Shaping a nanobody to an S4 domain protein

A phenylalanine sits in one of our target's loops, right beside a lysine, offering a binder an oily ring and a positive charge at almost the same spot. The target is an RNA-binding S4 domain-containing protein from Pseudomonadota, possibly just one domain of it. Every structure and outcome we discuss is computed, judged at a predicted interface rather than measured.

Here is the target: MRLDLFLKFARLFKRRSLAQEVVKDGCVTVNDRVAKPGTPLKVGDRIVITLATRRMELEVAAVAGHQPKKEQAGALFTWVSDARTAPPNELEDDF

And here is the starting nanobody: QVQLVESGGGLVQAGGSLRLSCAASGSISILGVWGWYRQAPGKQRELVAAIDVLDKIDYADSVKGRFTLSRDNAKNTVYLQMNSLKPEDTAVYYCNVYGKTSYWGQGTQVTVSS

In silico complex, binder last:
Amino acid sequence: MRLDLFLKFARLFKRRSLAQEVVKDGCVTVNDRVAKPGTPLKVGDRIVITLATRRMELEVAAVAGHQPKKEQAGALFTWVSDARTAPPNELEDDF
Amino acid sequence: QVQLVESGGGLVQAGGSLRLSCAASGSISILGVWGWYRQAPGKQRELVAAIDVLDKIDYADSVKGRFTLSRDNAKNTVYLQMNSLKPEDTAVYYCNVYGKTSYWGQGTQVTVSS
């Protein structure tokens, strides 16, 4: 199953095109390797998504040939961690 | 080079509303975290609200339920709807995009009178 489709089917991204853009930007690893939108996934693969203020790590629990219902999207993966940092409450001055 | 332009600040009575806008003049990375910060006289700049690439929004506890952050990707713009304003909301409000490269707006004054 393609990585970009998996991310959409799991409803981690609202659109496949957004998932493709984020993956192309180098923010997603599969089994510790920087992935491409077409990277094939199998059950047990580990996905890490690293954004400016959020790091998501998940394990593939199922693959699907069709987008599942919203209530079933969470069955495609198991959360390993979902770490979130707001931007710093205090930012350094730009003087 | 990208510029962030804030608008919508001003003077308003307590209980009133304002809508702030922030537009980018150029291309911003899709990974950028758009946010609003504020700085009152004699205080440090603090986060008010931020939205990430996945549309997850964080609010400071002091503004939850009163302020609403939204984004229009087609216009490269974020909005902060500020309702039920209080004198303690008086500050300069700054738009920011946080990420590999960070951008700041010039700030817009919001003054809430009692």
């Amino acid at each position: 199953m393609r990585l970009d489709l998996f991310l959409k089917f799991a409803r981690l991204f609202k659109r496949r095109s957004l998932a493709q853009e984020v993956v192309k930007d180098g923010c997603v690893t599969v089994n510790d390797r920087v992935a491409k939108p077409g990277t094939p996934l199998k059950v047990g693969d580990r996905i890490v998504i690293t954004l400016a203020t959020r790091r998501m790590e998940l394990e593939v629990a199922a693959v699907a040939g069709h987008q599942p219902k919203k209530e079933q999207a969470g069955a495609l993966f198991t959360w390993v961690s979902d770490a979130r940092t707001a931007p710093p409450n205090e930012l350094e001055d730009d003087f | 080079q990208v510029q962030l332009v804030e608008s919508g600040g001003g003077l308003v009575q307590a209980g009133g509303s304002l809508r702030l806008s922030c537009a980018a003049s150029g291309s911003i990375s899709i990974l950028g975290v758009w946010g609003w910060y504020r700085q009152a006289p004699g205080k440090q700049r603090e986060l008010v609200a931020a939205i990430d690439v996945l549309d997850k929004i964080d609010y400071a506890d002091s503004v939850k339920g009163r302020f609403t952050l939204s984004r229009d990707n087609a216009k490269n713009t974020v909005y902060l709807q500020m309702n039920s304003l209080k004198p303690e909301d008086t500050a300069v409000y700054y738009c920011n995009v946080y990420g590999k490269t960070s951008y700041w707006g010039q700030g817009t004054q919001v003054t809430v009178s009692s």

Numbering runs sequentially along each chain, without an antibody scheme. The residues we mutate are always the nanobody's, and the partners they touch are the target's. That phenylalanine and lysine are the target's Phe13 and Lys14, and they face the nanobody's CDR2 loop. Each candidate is built on the current lead, initially the starting design, and compared with it.

We begin with Leu31 to Phe in CDR1, plus Leu54 to Tyr and Asp55 to Asn in CDR2. Leu31 rests on the target's Val22 and Asp25, Leu54 lies against Phe13, Leu51 and Met56, and Asp55 forms a salt bridge with Lys14. This candidate comes out far behind in the prediction. The model cannot place it reliably, perhaps because two rings need more room and asparagine lacks the charge for Lys14.

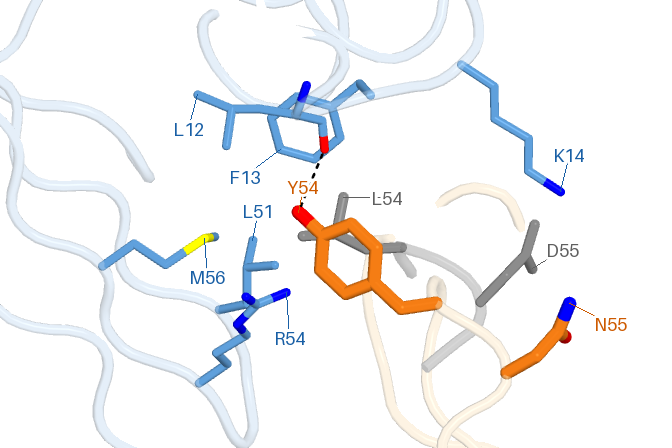
Leu54 to Tyr and Asp55 to Asn near the target's Phe13, Lys14 and Leu51, with old side chains gray, new ones orange and target residues blue. Each close-up shows one of several predicted models, with close polar atoms joined by dashes; only those that persist from model to model count as bonds in the text.

Next come Leu54 to Val, Asp55 to Gln and Asp58 to Val, changing the same two CDR2 contacts and an aspartate with no regular partner. The prediction puts it well behind, with no dependable binding mode. Valine has less reach than leucine, and the charge facing Lys14 is again missing; either could matter.

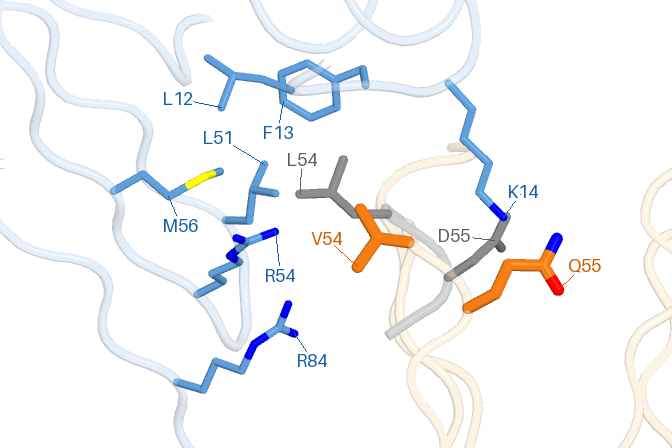
Leu54 to Val and Asp55 to Gln, with the target's Phe13, Lys14, Leu51 and Met56.

Now take Ile30 to Leu, Asp58 to Asn and Asn96 to Asp. Ile30 in CDR1 only grazes the target's Glu21, Asn96 in CDR3 grazes Leu91, and Asp58 has no lasting contact. It falls far behind in the prediction. Its placement is uncertain, and such light contacts do not explain why.

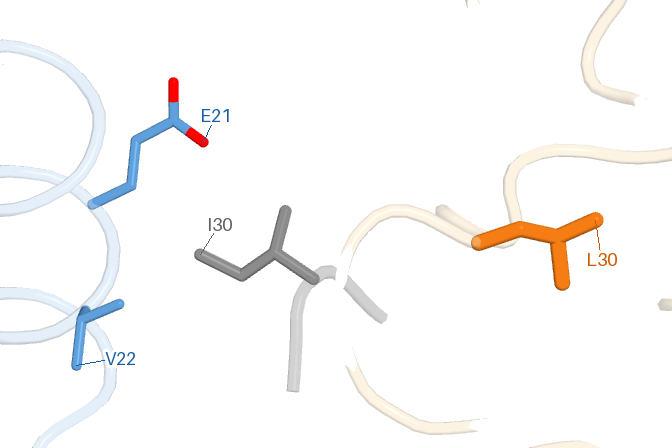
Ile30 to Leu, overlaid on the earlier design's pose, beside the target's Glu21 and Val22.

Another candidate combines Ile30 to Leu, Leu54 to Val, Asn96 to Asp and Gly99 to Glu. Only Leu54 is firmly engaged; Gly99 in CDR3 just brushes the target's Ala52. By a wide margin, it comes out behind. No reliable complex emerges, and shortening residue 54 is just one possible cause.

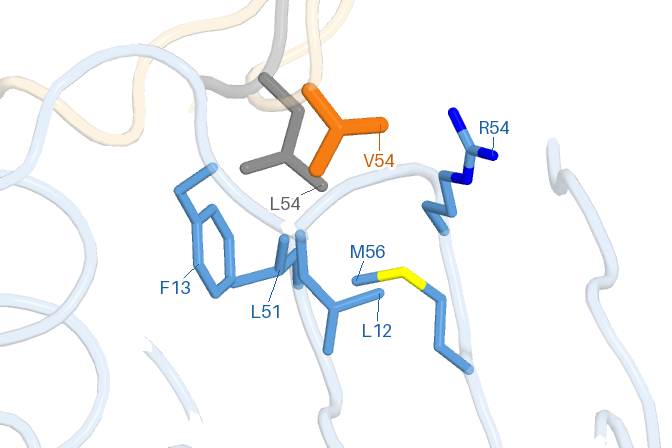
Leu54 to Val, facing the target's Phe13, Leu51 and Met56.

Consider Leu31 to Tyr, Val33 to His, Val53 to Tyr and Tyr98 to Asn. Leu31 covers the target's Val22 and Asp25, and Val33 skims Ala52, Thr53 and Pro87. Val53 meets Leu18 and Leu51, while Tyr98 in CDR3 leans on Thr53 and Pro88. The prediction leaves this one far behind, without a trustworthy fit. Three new rings may crowd the interface while a useful one disappears.

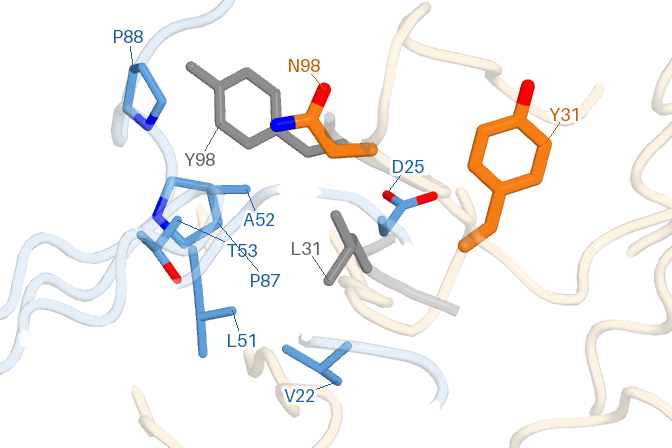
Tyr98 to Asn and Leu31 to Tyr, overlaid on the earlier pose, with the target's Val22, Asp25, Thr53 and Pro88.

With Ile57 to Gln, Asp58 to Ile and Asn96 to Ile, we change two CDR2 residues lacking regular partners and one that skims the target's Leu91. The candidate comes out behind. Its docking is uncertain, and the contacts offer no explanation.

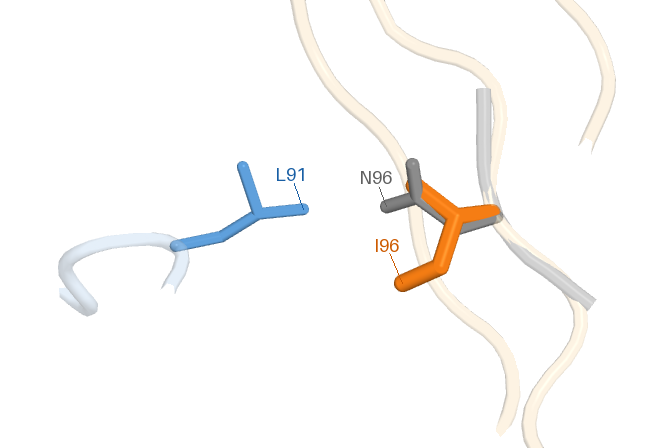
Asn96 to Ile, near the target's Leu91.

Now we pair Leu31 to Ser with Asp58 to Tyr. The leucine sits on the target's Val22 and Asp25, and the aspartate has no settled partner. This one comes out ahead in the prediction and becomes the current lead, carrying both mutations forward. Ser31 holds no lasting contact, but Tyr58 spreads over the target's Thr53, Ala86 and Pro87. The nanobody's Asp52 gains a hydrogen bond to Thr53, its Lys56 leaves the like-charged Arg84, and its Leu54 loses Met56. A ring against proline plausibly helps, though we cannot divide the credit.

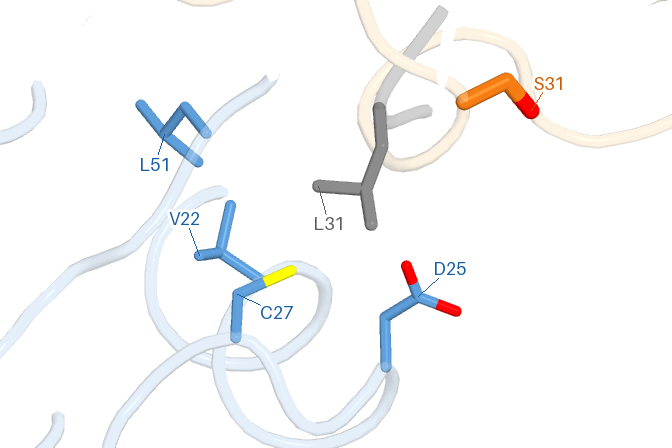
Leu31 to Ser, with the target's Val22, Asp25, Cys27 and Leu51.

On this lead we try Asp52 to Gly and Tyr98 to Trp. Asp52 makes that bond to the target's Thr53, and Tyr98 now touches Ala52, Pro88 and Leu91. The result is far behind, with no convincing complex. Glycine has no side chain to bond with, and tryptophan may be too broad.

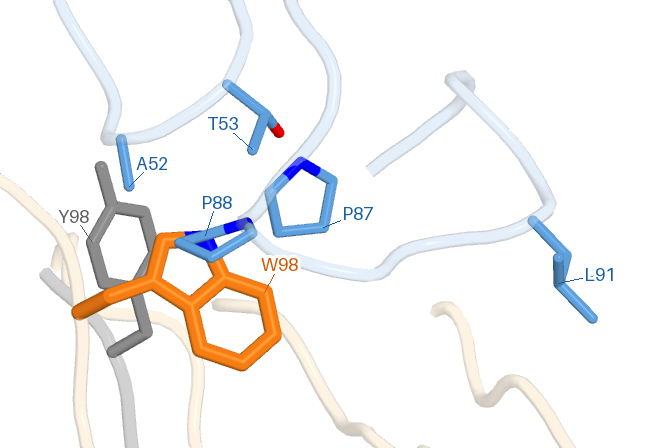
Tyr98 to Trp, among the target's Ala52, Pro88 and Leu91.

Then come Val33 to Thr, Val53 to Ile and Tyr98 to His. Val33 rests on the target's Pro87, Val53 on Leu18 and Leu51, and Tyr98 on Ala52, Pro88 and Leu91. In the prediction it trails by a long way and cannot be placed with confidence. Isoleucine may overfill its space, or histidine may cover too little nonpolar surface.

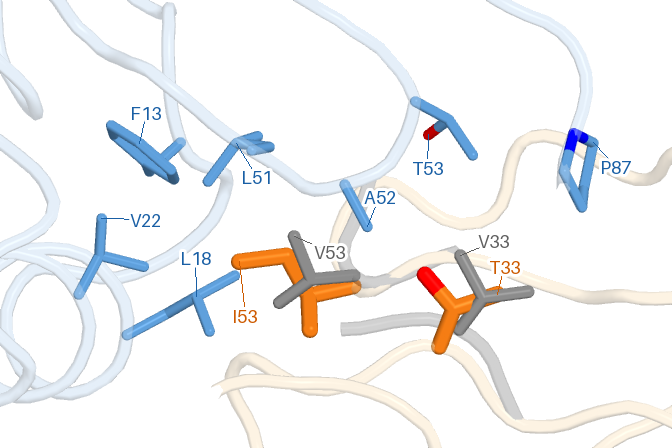
Val53 to Ile and Val33 to Thr, with the target's Leu18, Leu51 and Pro87.

Let us turn to Val33 to Leu, with Lys100 to Asn and Ser102 to Arg in CDR3. Val33 touches the target's Pro87, Lys100 hydrogen-bonds to the backbone of Asp25, and Ser102 grazes Asp94. The prediction places it behind. Leu33 reaches Ala52, Thr53 and Pro87, and Arg102 forms a salt bridge with Asp94. But Asn100 hardly reaches Asp25, and the nanobody's Lys56 is back near Arg84, costs that may outweigh the gains.

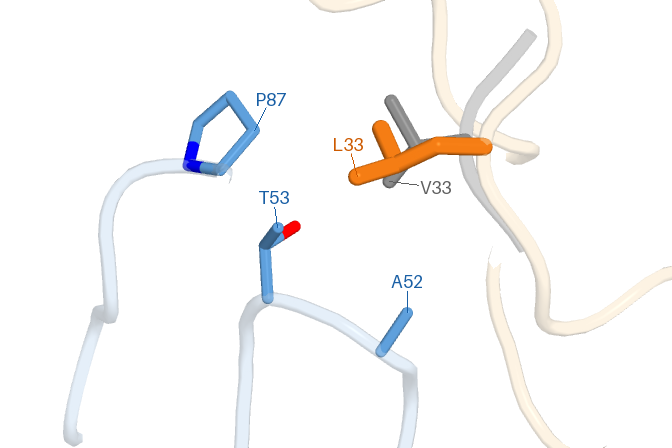
Val33 to Leu, against the target's Ala52, Thr53 and Pro87.

Here we have Asp52 to Gly with Ser102 to Thr, replacing the bond to the target's Thr53 and a faint touch on Asp94. It comes out far behind, again without a reliable placement. Both candidates with Gly52 fare this way, suggesting that the aspartate's bond, or its restraint on the loop, matters.

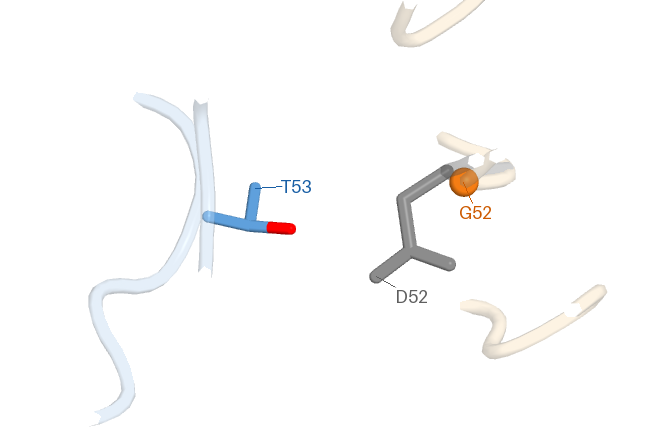
Asp52 to Gly, overlaid on the earlier pose, beside the target's Thr53.

What about Ile30 to Leu with Leu54 to Gly? Ile30 now lies on the target's Glu21 and Val22, and Leu54 on Phe13 and Leu51. The pair lands behind in the prediction. The nanobody shifts, Leu30 meets Leu18 and Glu21, and Gly54 merely brushes Lys14, while the bond from Lys100 to Asp25 disappears. Uncovering the hydrophobic patch around Phe13 is a likely cost.

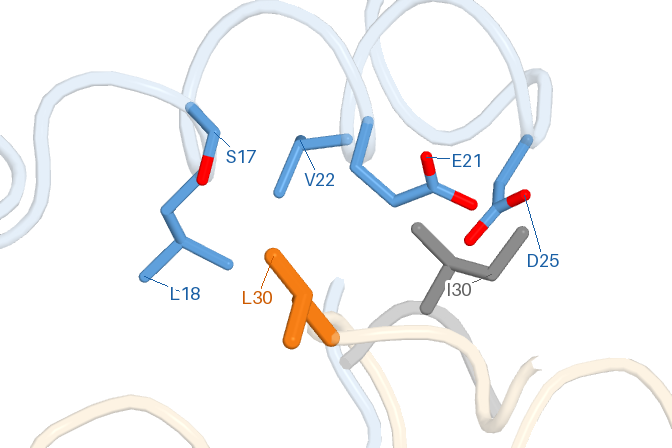
Ile30 to Leu, with the target's Leu18, Glu21 and Val22.

The next candidate carries Ile30 to Arg, Ala50 to Ser, Leu54 to Arg and Tyr98 to Arg. Ile30 touches the target's Glu21 and Val22, Ala50 skims Pro87, Leu54 covers Phe13 and Leu51, and Tyr98 covers Ala52, Pro88 and Leu91. Far behind is where the prediction puts it, with no credible docking. Charged arginines probably suit these largely nonpolar surfaces poorly.

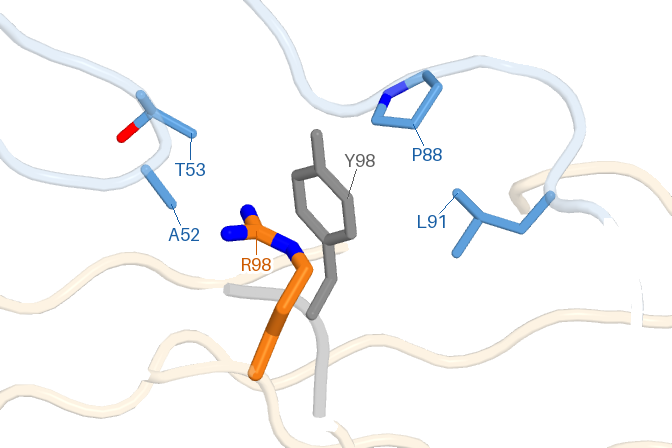
Tyr98 to Arg, overlaid on the earlier pose, with the target's Ala52, Pro88 and Leu91.

We move to Ser27 to Ala, Ser29 to Asp, Val53 to Leu and Tyr58 to Asn. Neither CDR1 serine has a regular partner. Val53 meets the target's Leu18 and Leu51, and Tyr58 meets Thr53, Ala86 and Pro87. This comes out well behind, its position unresolved. The larger residue 53 and the missing ring at 58 are the likelier causes.

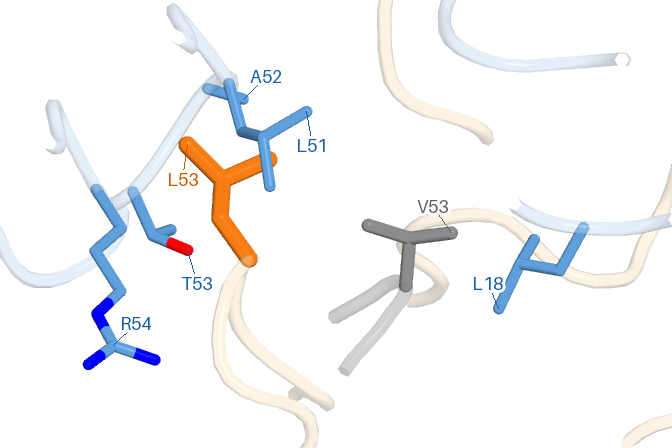
Val53 to Leu, overlaid on the earlier pose, near the target's Leu18 and Leu51.

Now look at Val33 to Thr, Leu54 to Trp, Lys56 to Asp and Gly99 to Ser. Val33 touches the target's Pro87, Leu54 touches Phe13 and Leu51, Lys56 has no stable partner, and Gly99 grazes Ala52. The prediction puts this candidate ahead, and all four mutations enter the current lead. Trp54 covers Phe13, Leu51, Arg54 and Met56 and hydrogen-bonds to the backbone of Leu12. Asp56 forms a salt bridge with Arg84, while Thr33 and Ser99 touch only lightly. Fuller packing and complementary charge plausibly help, though neither is tested alone.

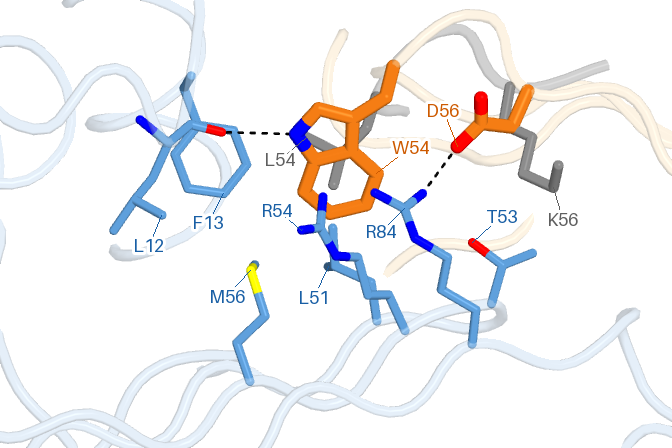
Leu54 to Trp and Lys56 to Asp, with the target's Leu12, Phe13, Met56 and Arg84.

From there we try Val53 to Ala, Tyr58 to Gln, Tyr98 to Phe and Ser102 to Arg. Val53 touches the target's Leu18, Tyr58 spans Thr53 and Thr85 through Pro87, Tyr98 meets Ala52 and Leu91, and Ser102 hydrogen-bonds to Asp93. It drops far behind in the prediction. Ala53 keeps Leu18, Phe98 meets Ala52 and Pro88, and Arg102 lies along Pro88, Leu91 and Glu92. Gln58 bonds only to the backbone of Thr85. Losing the ring's packing, the Asp93 bonds and the link from the nanobody's Asp52 to Thr53 may all contribute.

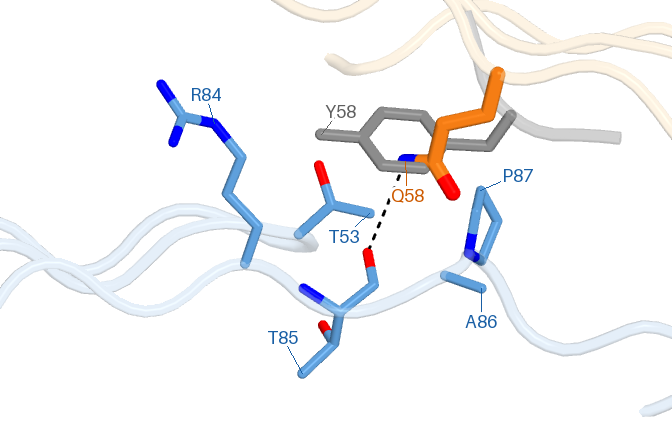
Tyr58 to Gln, beside the target's Thr53, Thr85, Ala86 and Pro87.

Next are Ser29 to Asp, Gly32 to Ala and Trp54 to Leu. Ser29 now hydrogen-bonds to the target's Glu21 and Asp25, Gly32 has no lasting contact, and Trp54 fills the patch around Phe13. This candidate comes out ahead, and the current lead takes all three mutations. Asp29 has no regular partner, Ala32 brushes Ala52, and Leu54 covers Phe13, Leu51 and Met56. The nanobody shifts, bringing its Ile30 onto Val22 and Asp25 and its Ser31 onto Leu51. The benefit may lie in this reseating of CDR1, since the mutated residues themselves lose contacts overall.

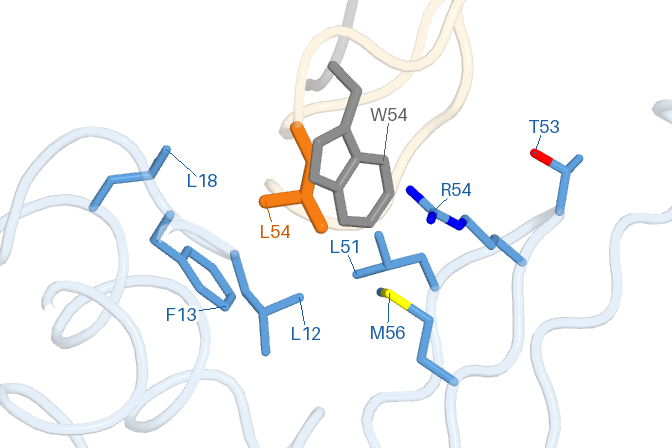
Trp54 to Leu, with the target's Phe13, Leu51, Arg54 and Met56.

We follow with Ala32 to Lys, Thr33 to Ser, Leu54 to Ile and Tyr98 to Met. Ala32 grazes the target's Ala52, and Thr33 now packs against and hydrogen-bonds to Thr53. Leu54 holds its patch, and Tyr98 spans Ala52, Thr53, Pro87 and Pro88. The prediction has it far behind, with no dependable arrangement. Lysine may not fit, and the other changes may loosen the packing.

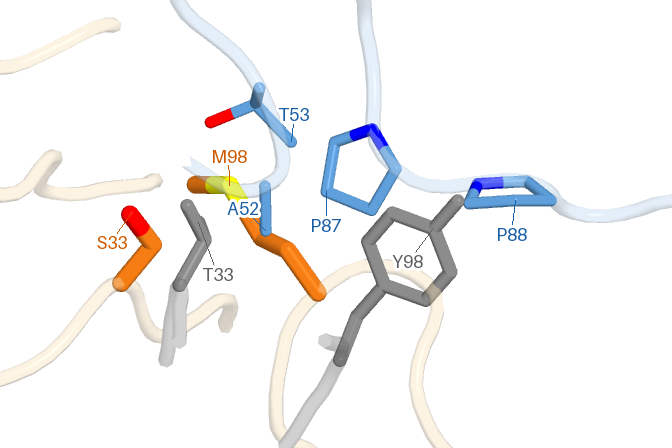
Tyr98 to Met and Thr33 to Ser, overlaid on the earlier pose, with the target's Ala52, Thr53, Pro87 and Pro88.

Now take Ser31 to Phe, Trp34 to Met, Asp56 to Phe and Ile57 to Thr. Ser31 touches the target's Leu51 and bonds backbone to backbone with Ala52. Asp56 rests on Arg54 and pairs with Arg84, while Trp34 and Ile57 have no regular target contact. It comes out far behind. Phe31 keeps the backbone bond and adds packing on Cys27 and Ala52, but Phe56 can only lean on Arg84, and the framework's Tyr37 loses its bond to the backbone of Pro87. The lost salt bridge is a likely cost, though changes inside the nanobody could also matter.

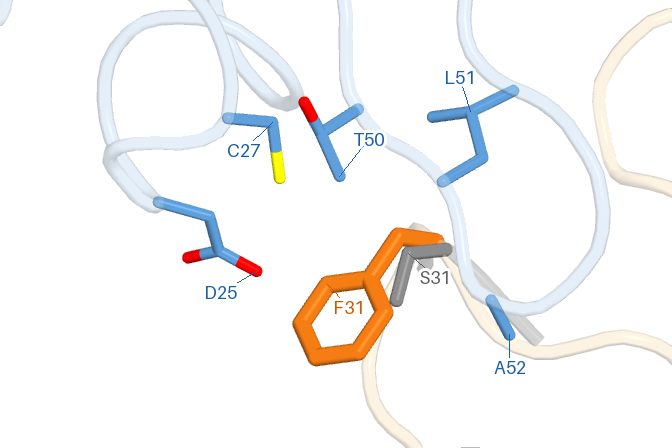
Ser31 to Phe, with the target's Cys27, Leu51 and Ala52.

The best design overall is the lead that gains Asp29 and Ala32 and returns to Leu54, keeping Ser31, Thr33, Asp56, Tyr58 and Ser99. It comes out far ahead of the start in the prediction, with a confidently modelled interface.

Its sequence is: QVQLVESGGGLVQAGGSLRLSCAASGSIDISATWGWYRQAPGKQRELVAAIDVLDDIYYADSVKGRFTLSRDNAKNTVYLQMNSLKPEDTAVYYCNVYSKTSYWGQGTQVTVSS

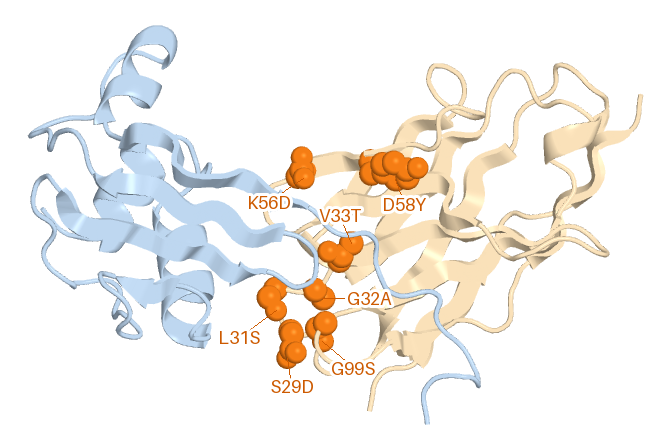
The whole final complex, with the target pale blue, the nanobody pale orange and side chains that differ from the start as orange spheres.

So what does this target want? The predictions favor a hydrophobic CDR2 tip, with Val53 on the target's Leu18 and Leu51, and leucine or tryptophan at 54 over Phe13, Leu51 and Met56. Beside it they favor acids, with Asp55 facing Lys14 and Asp56 facing Arg84. In CDR1 they favor Ile30 against the helix bearing Glu21, Val22 and Asp25, a small Ser31 whose backbone pairs with Ala52, and Thr33 bonded to Thr53. Tyr98 supplies a ring for Pro87 and Pro88, while the framework's Tyr37, Arg45 and Leu47 hold the loop from Pro87 to Asn89. The nanobody's Asp52 and Tyr58 also look worth keeping, though neither is among the main final contacts.

The predictions disfavor rings at binder position 31, resizing Val53, a small or charged residue at 54, removing the acids and replacing Tyr98. Since every candidate changes several residues together, these are inferred preferences, and whether any of the designs really binds is unknown.